# Side-chain changes in a minibinder against a Thermoproteaceae polymerase nucleotidyl transferase domain-containing protein

The target is a polymerase nucleotidyl transferase domain-containing protein from Thermoproteaceae.

Target sequence: MVNYDYLIEDARRRQDVFRNLDRYLRIIKEVVKSIDPNAEVYLFGSVAENRYALSSDIDVLVITNVDPGIILERLWKAGIEPPFEIHVRTPDKLTYYERFSKLIKV

Starting minibinder sequence: SRPRRILRRMSPEERRAFGRAAKEYRRRGLPLTYANIEDAAFQIYEPTERDMENLMELLREYKRLSRREREEFFRMLEEYA

Computed backbone of the complex, before any changes:
């Protein structure tokens, strides 16, 4: 039996996220900076390239020396879940994202 | 299959590290995403410049996978743990 309630809830959640993207990005930045004030946060992928749909991932790059598990756990507890996909990388890896993607600083 | 094609482009060391990371995340009930697994894998091995360039291309291919194909990708990776 197909669960139409799940599909409707998923679509509503995605619509809320995309309509309120600035608010969610602010939450992400605040959480990340509370852990590491020197961290940087970027958007990349289809959202940064203005070619996204409601089904798209929202790719976020967090540049920090803090353990990724700590960052991810705190973001999850703050309500950051799909469609967000959080990439946590050390500063030495920023260049690969710059070379392969358009980055927008948050 | 598309998930298998991505796996074949990974080195044996990458498959092993990603597989161990995926198995650990599943065991702990943590979200299985390419980003999370890559984060964890880099704690197990140090990627070369060539590795990083390849992984950025594979990320692009991963993004084209359906939800079902992404789950298949992680299940196959766990076999390399």
């Amino acid at each position: 039996m197909v669960n139409y309630d799940y599909l409707i809830e998923d679509a509503r959640r995605r619509q809320d996220v995309f309509r309120n993207l600035d608010r969610y990005l602010r939450i992400i930045k605040e959480v990340v900076k509370s852990i590491d004030p020197n961290a940087e946060v970027y958007l990349f992928g289809s959202v940064a390239e203005n070619r996204y749909a409601l089904s798209s991932d929202i790719d976020v790059l967090v540049i920090t020396n803090v353990d990724p598990g700590i960052i991810l756990e705190r973001l999850w507890k703050a309500g950051i879940e799909p469609p967000f996909e959080i990439h946590v990388r050390t500063p030495d890896k920023l260049t690969y994202y710059e070379r392969f993607s358009k980055l927008i600083k948050v | 299959s598309r998930p298998r094609r991505i796996l074949r482009r990974m080195s044996p060391e990458e498959r092993r590290a990603f597989g161990r990371a995926a198995k650990e995340y599943r065991r702990r009930g943590l979200p299985l995403t390419y980003a999370n697994i890559e984060d964890a894998a880099f704690q197990i091995y140090e990627p070369t410049e060539r590795d990083m360039e390849n992984l950025m291309e594979l990320l692009r291919e991963y993004k084209r996978l359906s939800r079902r194909e992404r789950e298949e990708f992680f299940r196959m990776l766990e076999e390399y743990a």

All structures and outcomes described here are computed predictions about the binding interface, not measurements.

## Design 1: E53->D

The E53->D variant's predicted affinity is higher than that of the starting binder. In binder helix 4, E53 lies against target Y96 and forms a salt bridge with target R99. The shorter aspartate keeps the bridge and leaves Y96, as does binder E49, while binder L59 and R60 settle against target F100. A shorter acid may let the helix sit more snugly. This design becomes the baseline, the best so far, on which further changes are made.

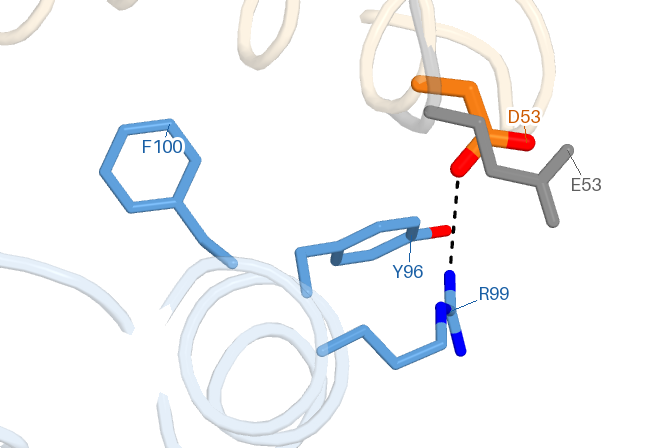
E53->D with target Y96, R99 and F100; close-ups show the old side chain in gray, the new one in orange and target residues in blue. Here and below, any dashes link polar atoms that lie close in one sampled model; the discussion ignores those that don't recur across predictions.

## Design 2: D53->F

Model output for D53->F: greatly impaired binding. The ring reaches target F100 but cannot pair with R99. Binder E49 takes over that salt bridge, while binder M56 loses target Y96 and binder L59 loses target H87. The aromatic contact apparently fails to repay this rearrangement, and D53 stays.

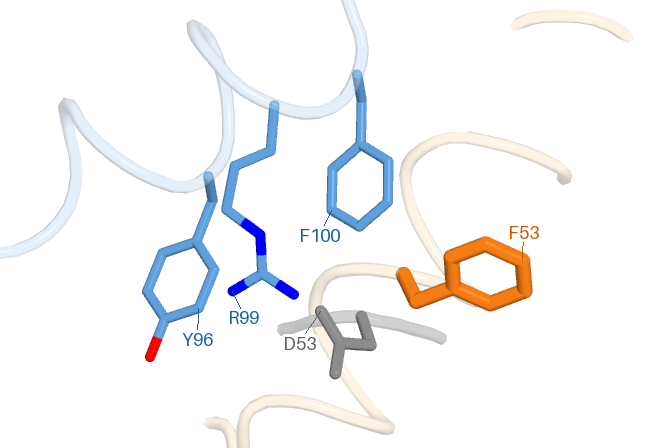
D53->F with target Y96, R99 and F100.

## Design 3: D39->V

The binder bearing D39->V is predicted to underperform the baseline. D39, in helix 3, hydrogen-bonds to the backbone of target V88 and forms a salt bridge with R89. Valine preserves the contacts with target P68 and L72 but can make neither polar bond, which probably explains why it is not kept.

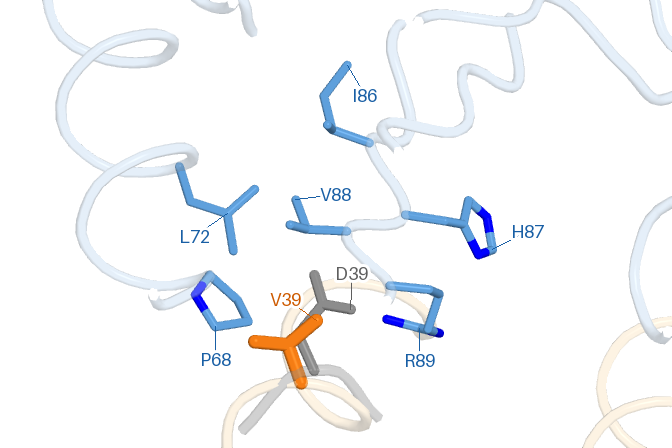
D39->V with target P68, L72, I86, H87, V88 and R89.

## Design 4: D39->N

The D39->N variant's computed affinity exceeds the baseline's. Asparagine gives up target P68, keeps L72 and the V88 backbone bond, and trades the R89 salt bridge for a hydrogen bond. It also bonds to the backbone of target I86. An amide both donates and accepts hydrogen bonds, which likely suits this exposed strand better than a carboxylate does. N39 joins D53 in the baseline.

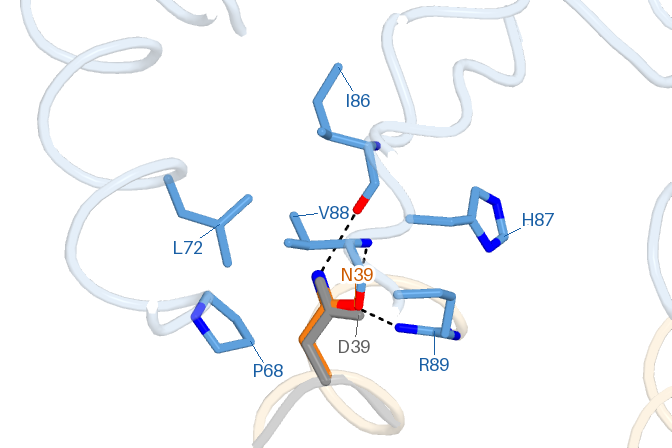
D39->N with target P68, L72, I86, H87, V88 and R89.

## Design 5: R60->Y

Model output for R60->Y: impaired binding. R60, in helix 4, rests against target F100 and hydrogen-bonds to its backbone. Tyrosine only grazes target G45, E49, F100 and S101. Nearby binder residues gain contacts with target F44 and Y97 but lose others with Y96 and F100. The missing backbone bond is a plausible cause, and R60 is retained.

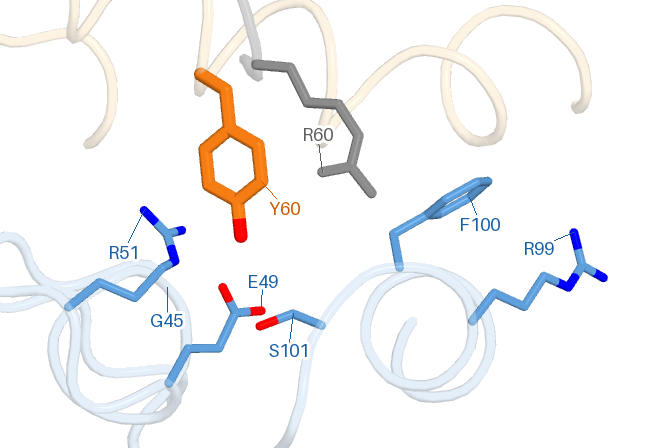
R60->Y with target G45, E49, R51, R99, F100 and S101.

## Design 6: D53->F with N39 present

The binder bearing D53->F is expected to fall short of this baseline too. The ring now lies against target Y96, R99 and F100, but the salt bridge goes, binder M56 loses Y96, and binder L59 moves from F100 to target F44. Broader contact seems a poor substitute for the charge pair, so D53 remains.

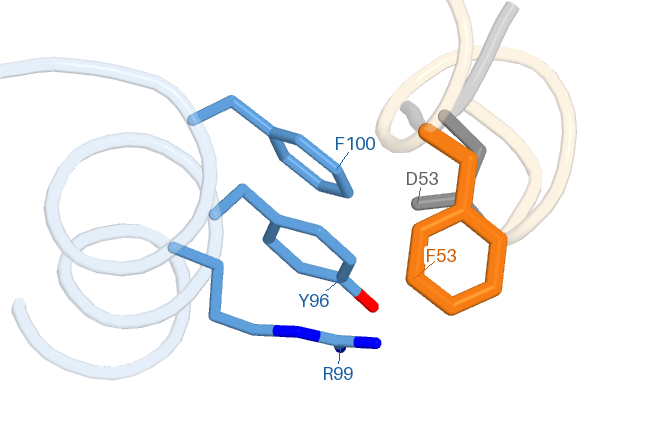
D53->F with target Y96, R99 and F100.

## Design 7: Y34->K

The Y34->K variant's predicted affinity is below the baseline's. Y34, in helix 3, only brushes target E85, and lysine finds no lasting partner. Binder E38 also stops lying against target R89. The ring may support the local structure, though its sparse contacts leave the reason uncertain. The change is dropped.

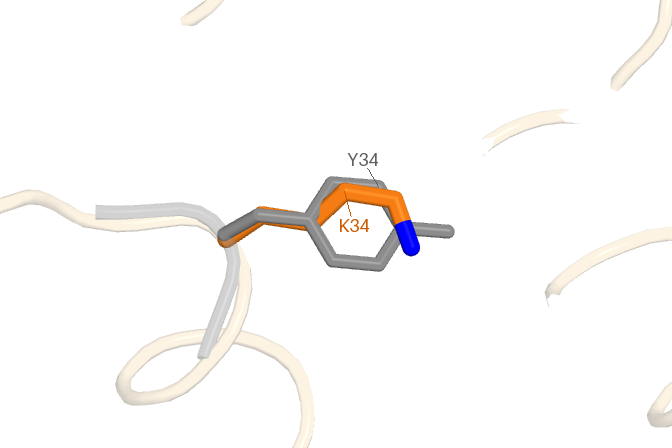
Y34->K, with no target residue near enough to be drawn.

## Design 8: E38->Y and E49->D

Model output for E38->Y with E49->D: greatly impaired binding. In helix 3, Y38 still lies against target R89 but lacks the glutamate's salt bridge, and binder F42 loses R89. In helix 4, D49 turns a glancing contact with target Y96 into a hydrogen bond. The weakened hold on R89 is a likely cause, but neither change is tested alone. Both are discarded.

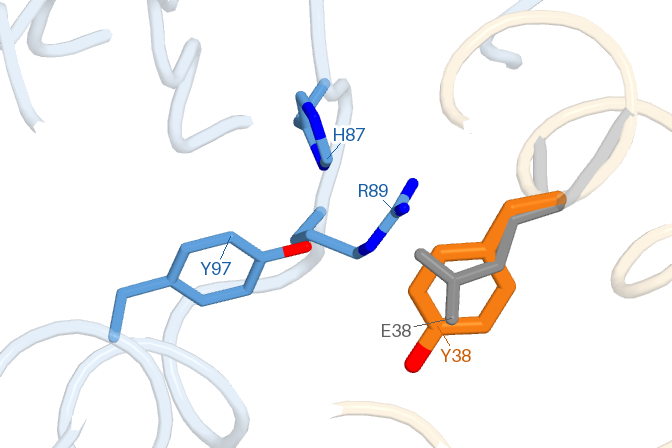
E38->Y with target H87, R89 and Y97.

## Design 9: E46->R and R70->L

The binder bearing E46->R and R70->L is predicted to perform far below the baseline. Loop residue E46 sits near the similarly charged target D92 but forms a salt bridge with K93, while R70, in helix 5, pairs with target D57. Neither replacement engages the target consistently. The lost bridges could explain the drop, though their shares cannot be separated, and the baseline stands.

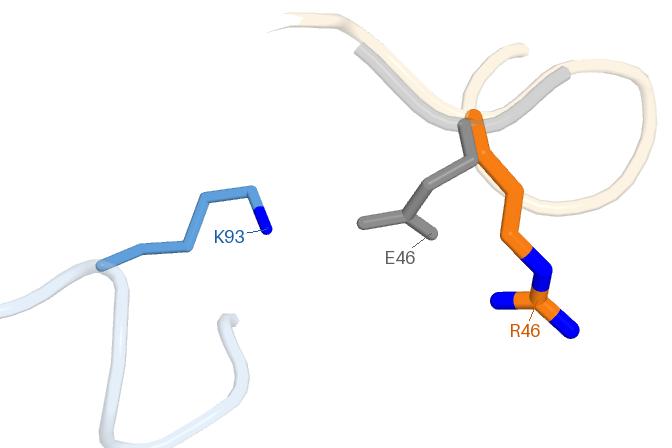
E46->R with target K93.

## Design 10: Q43->E

The Q43->E variant's computed affinity is about the same as the baseline's. Q43, in helix 3, skims target D67 and P68, and glutamate skims P68 and G69. So light a contact appears indifferent to the added charge. Q43 stays.

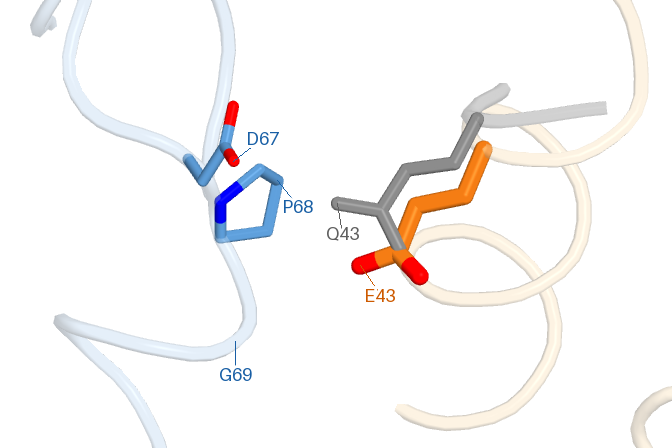
Q43->E with target D67, P68 and G69.

## Design 11: N39->D and D53->T

Model output for N39->D with D53->T: impaired binding. D39 regains its salt bridge with target R89 but loses the I86 backbone bond. T53 cannot form the salt bridge with target R99 and only brushes Y96. Binder L30 and P31 gain contact with target W76, evidently without making up the difference. Either change could contribute, and neither is kept.

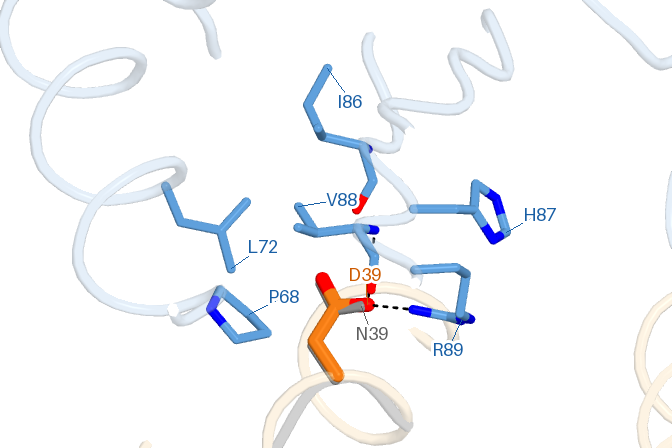
N39->D with target P68, L72, I86, H87, V88 and R89.

## Design 12: R70->T

The binder bearing R70->T is predicted to underperform the baseline. The short, neutral threonine loses the salt bridge with target D57, although binder R67 also escapes the nearby positive charge of target R14. As a single change, this supports the inference that the R70 bridge matters. R70 is retained.

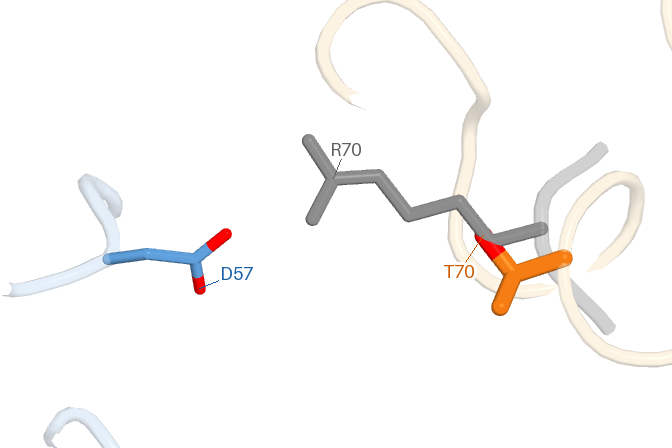
R70->T with target D57.

## Design 13: K63->E

The K63->E variant's expected affinity roughly matches the baseline's. K63, in helix 4, forms salt bridges with target D57, D59 and E85. Glutamate loses them all and puts a negative charge beside D57 and D59. New hydrogen bonds to E85 from binder T33 and the backbone of binder A35 may compensate, but the contacts do not fully explain this tolerance. K63 stays.

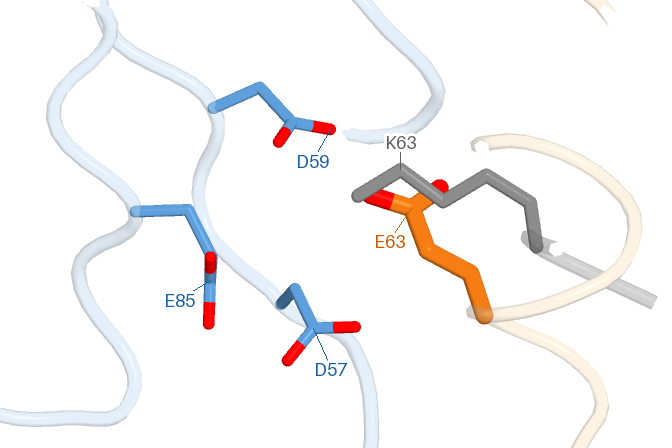
K63->E with target D57, D59 and E85.

## Design 14: Y34->W and N54->R

Model output for Y34->W with N54->R: improved binding. W34 brushes target E85 as the tyrosine does, and position 54, in helix 4, has no persistent contact before or after. The contacts do not account for the gain, and neither change can be credited alone. Both enter the baseline.

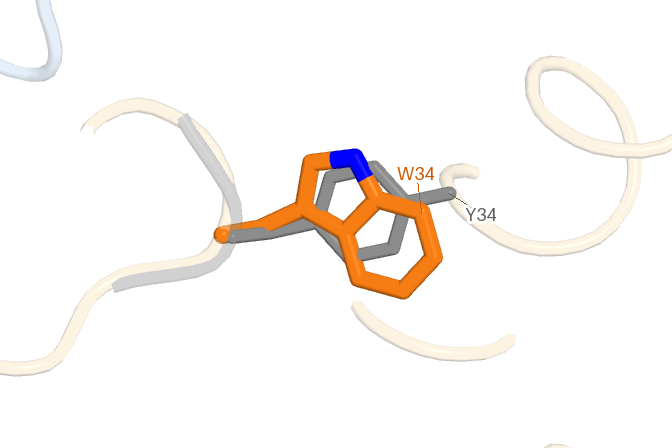
Y34->W, with no target residue near enough to be drawn.

## Design 15: P31->I

The binder bearing P31->I is predicted to perform like the baseline. In this binder loop, proline and isoleucine both rest against target P82, suggesting that the contact does not need proline's rigid ring. P31 is kept.

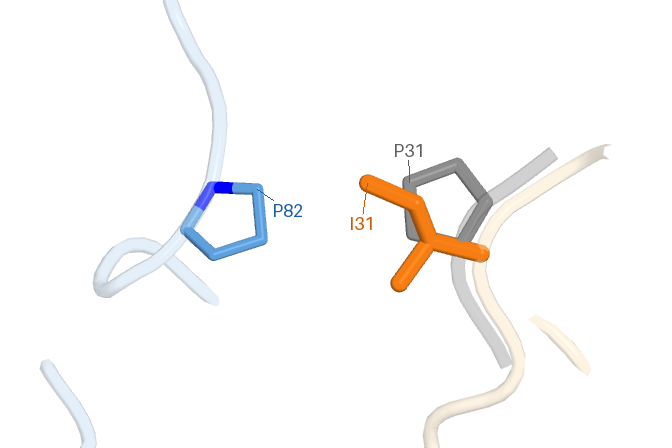
P31->I with target P82.

## Design 16: P31->F

The P31->F variant's modelled affinity is about level with the baseline's. The larger ring touches target E81 as well as P82, while binder K63 loses its bridge to target E85 and binder R67 parts from target R14. Extra nonpolar bulk seems to bring no net benefit here, and P31 remains.

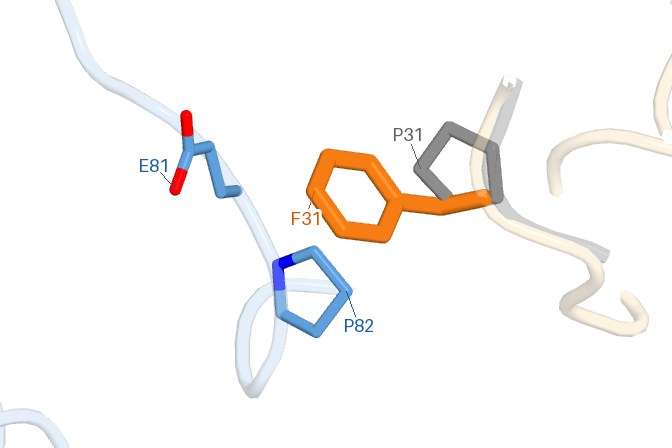
P31->F with target E81 and P82.

## The resulting binder

The best design overall is design 14, carrying Y34->W, D39->N, E53->D and N54->R. It is predicted to bind far better than the starting binder, and its interface is modelled with confidence.

Final sequence: SRPRRILRRMSPEERRAFGRAAKEYRRRGLPLTWANIENAAFQIYEPTERDMDRLMELLREYKRLSRREREEFFRMLEEYA

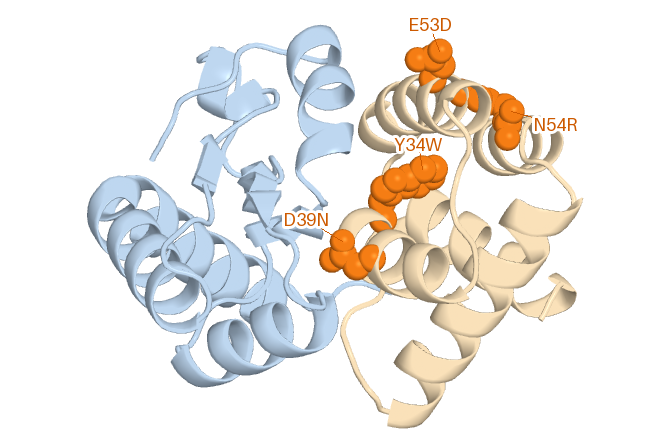
The final complex, with the target in pale blue, the binder in pale orange and the side chains that differ from the start as orange spheres.

## What this target wants from a binder

Along the target strand from I86 to R89, the predictions favor an amide at binder position 39 that bonds to the backbone. An acid does less well there, and valine less well still. Binder E38 and F42 engage target R89 alongside it, and E46 pairs with target K93, although E38 and E46 are changed only in combinations.

At the target helix bearing Y96, Y97, R99 and F100, the predictions favor a short acid at binder position 53 to pair with R99, and arginine at 60 to bond to the F100 backbone. Binder M52, M56 and L59 supply nonpolar contact with the aromatic rings. Near target D57, arginine is favored at binder position 70, whereas position 63 tolerates charge reversal despite its salt bridges.

Binder positions 31 and 43 accept the alternatives tried. At 34, an aromatic residue is favored over lysine, and W34 with R54 is the preferred combination for reasons the contacts leave open. Above all, the predictions argue against trading the polar bonds at positions 39, 53, 60 and 70 for side chains that offer only surface contact or none.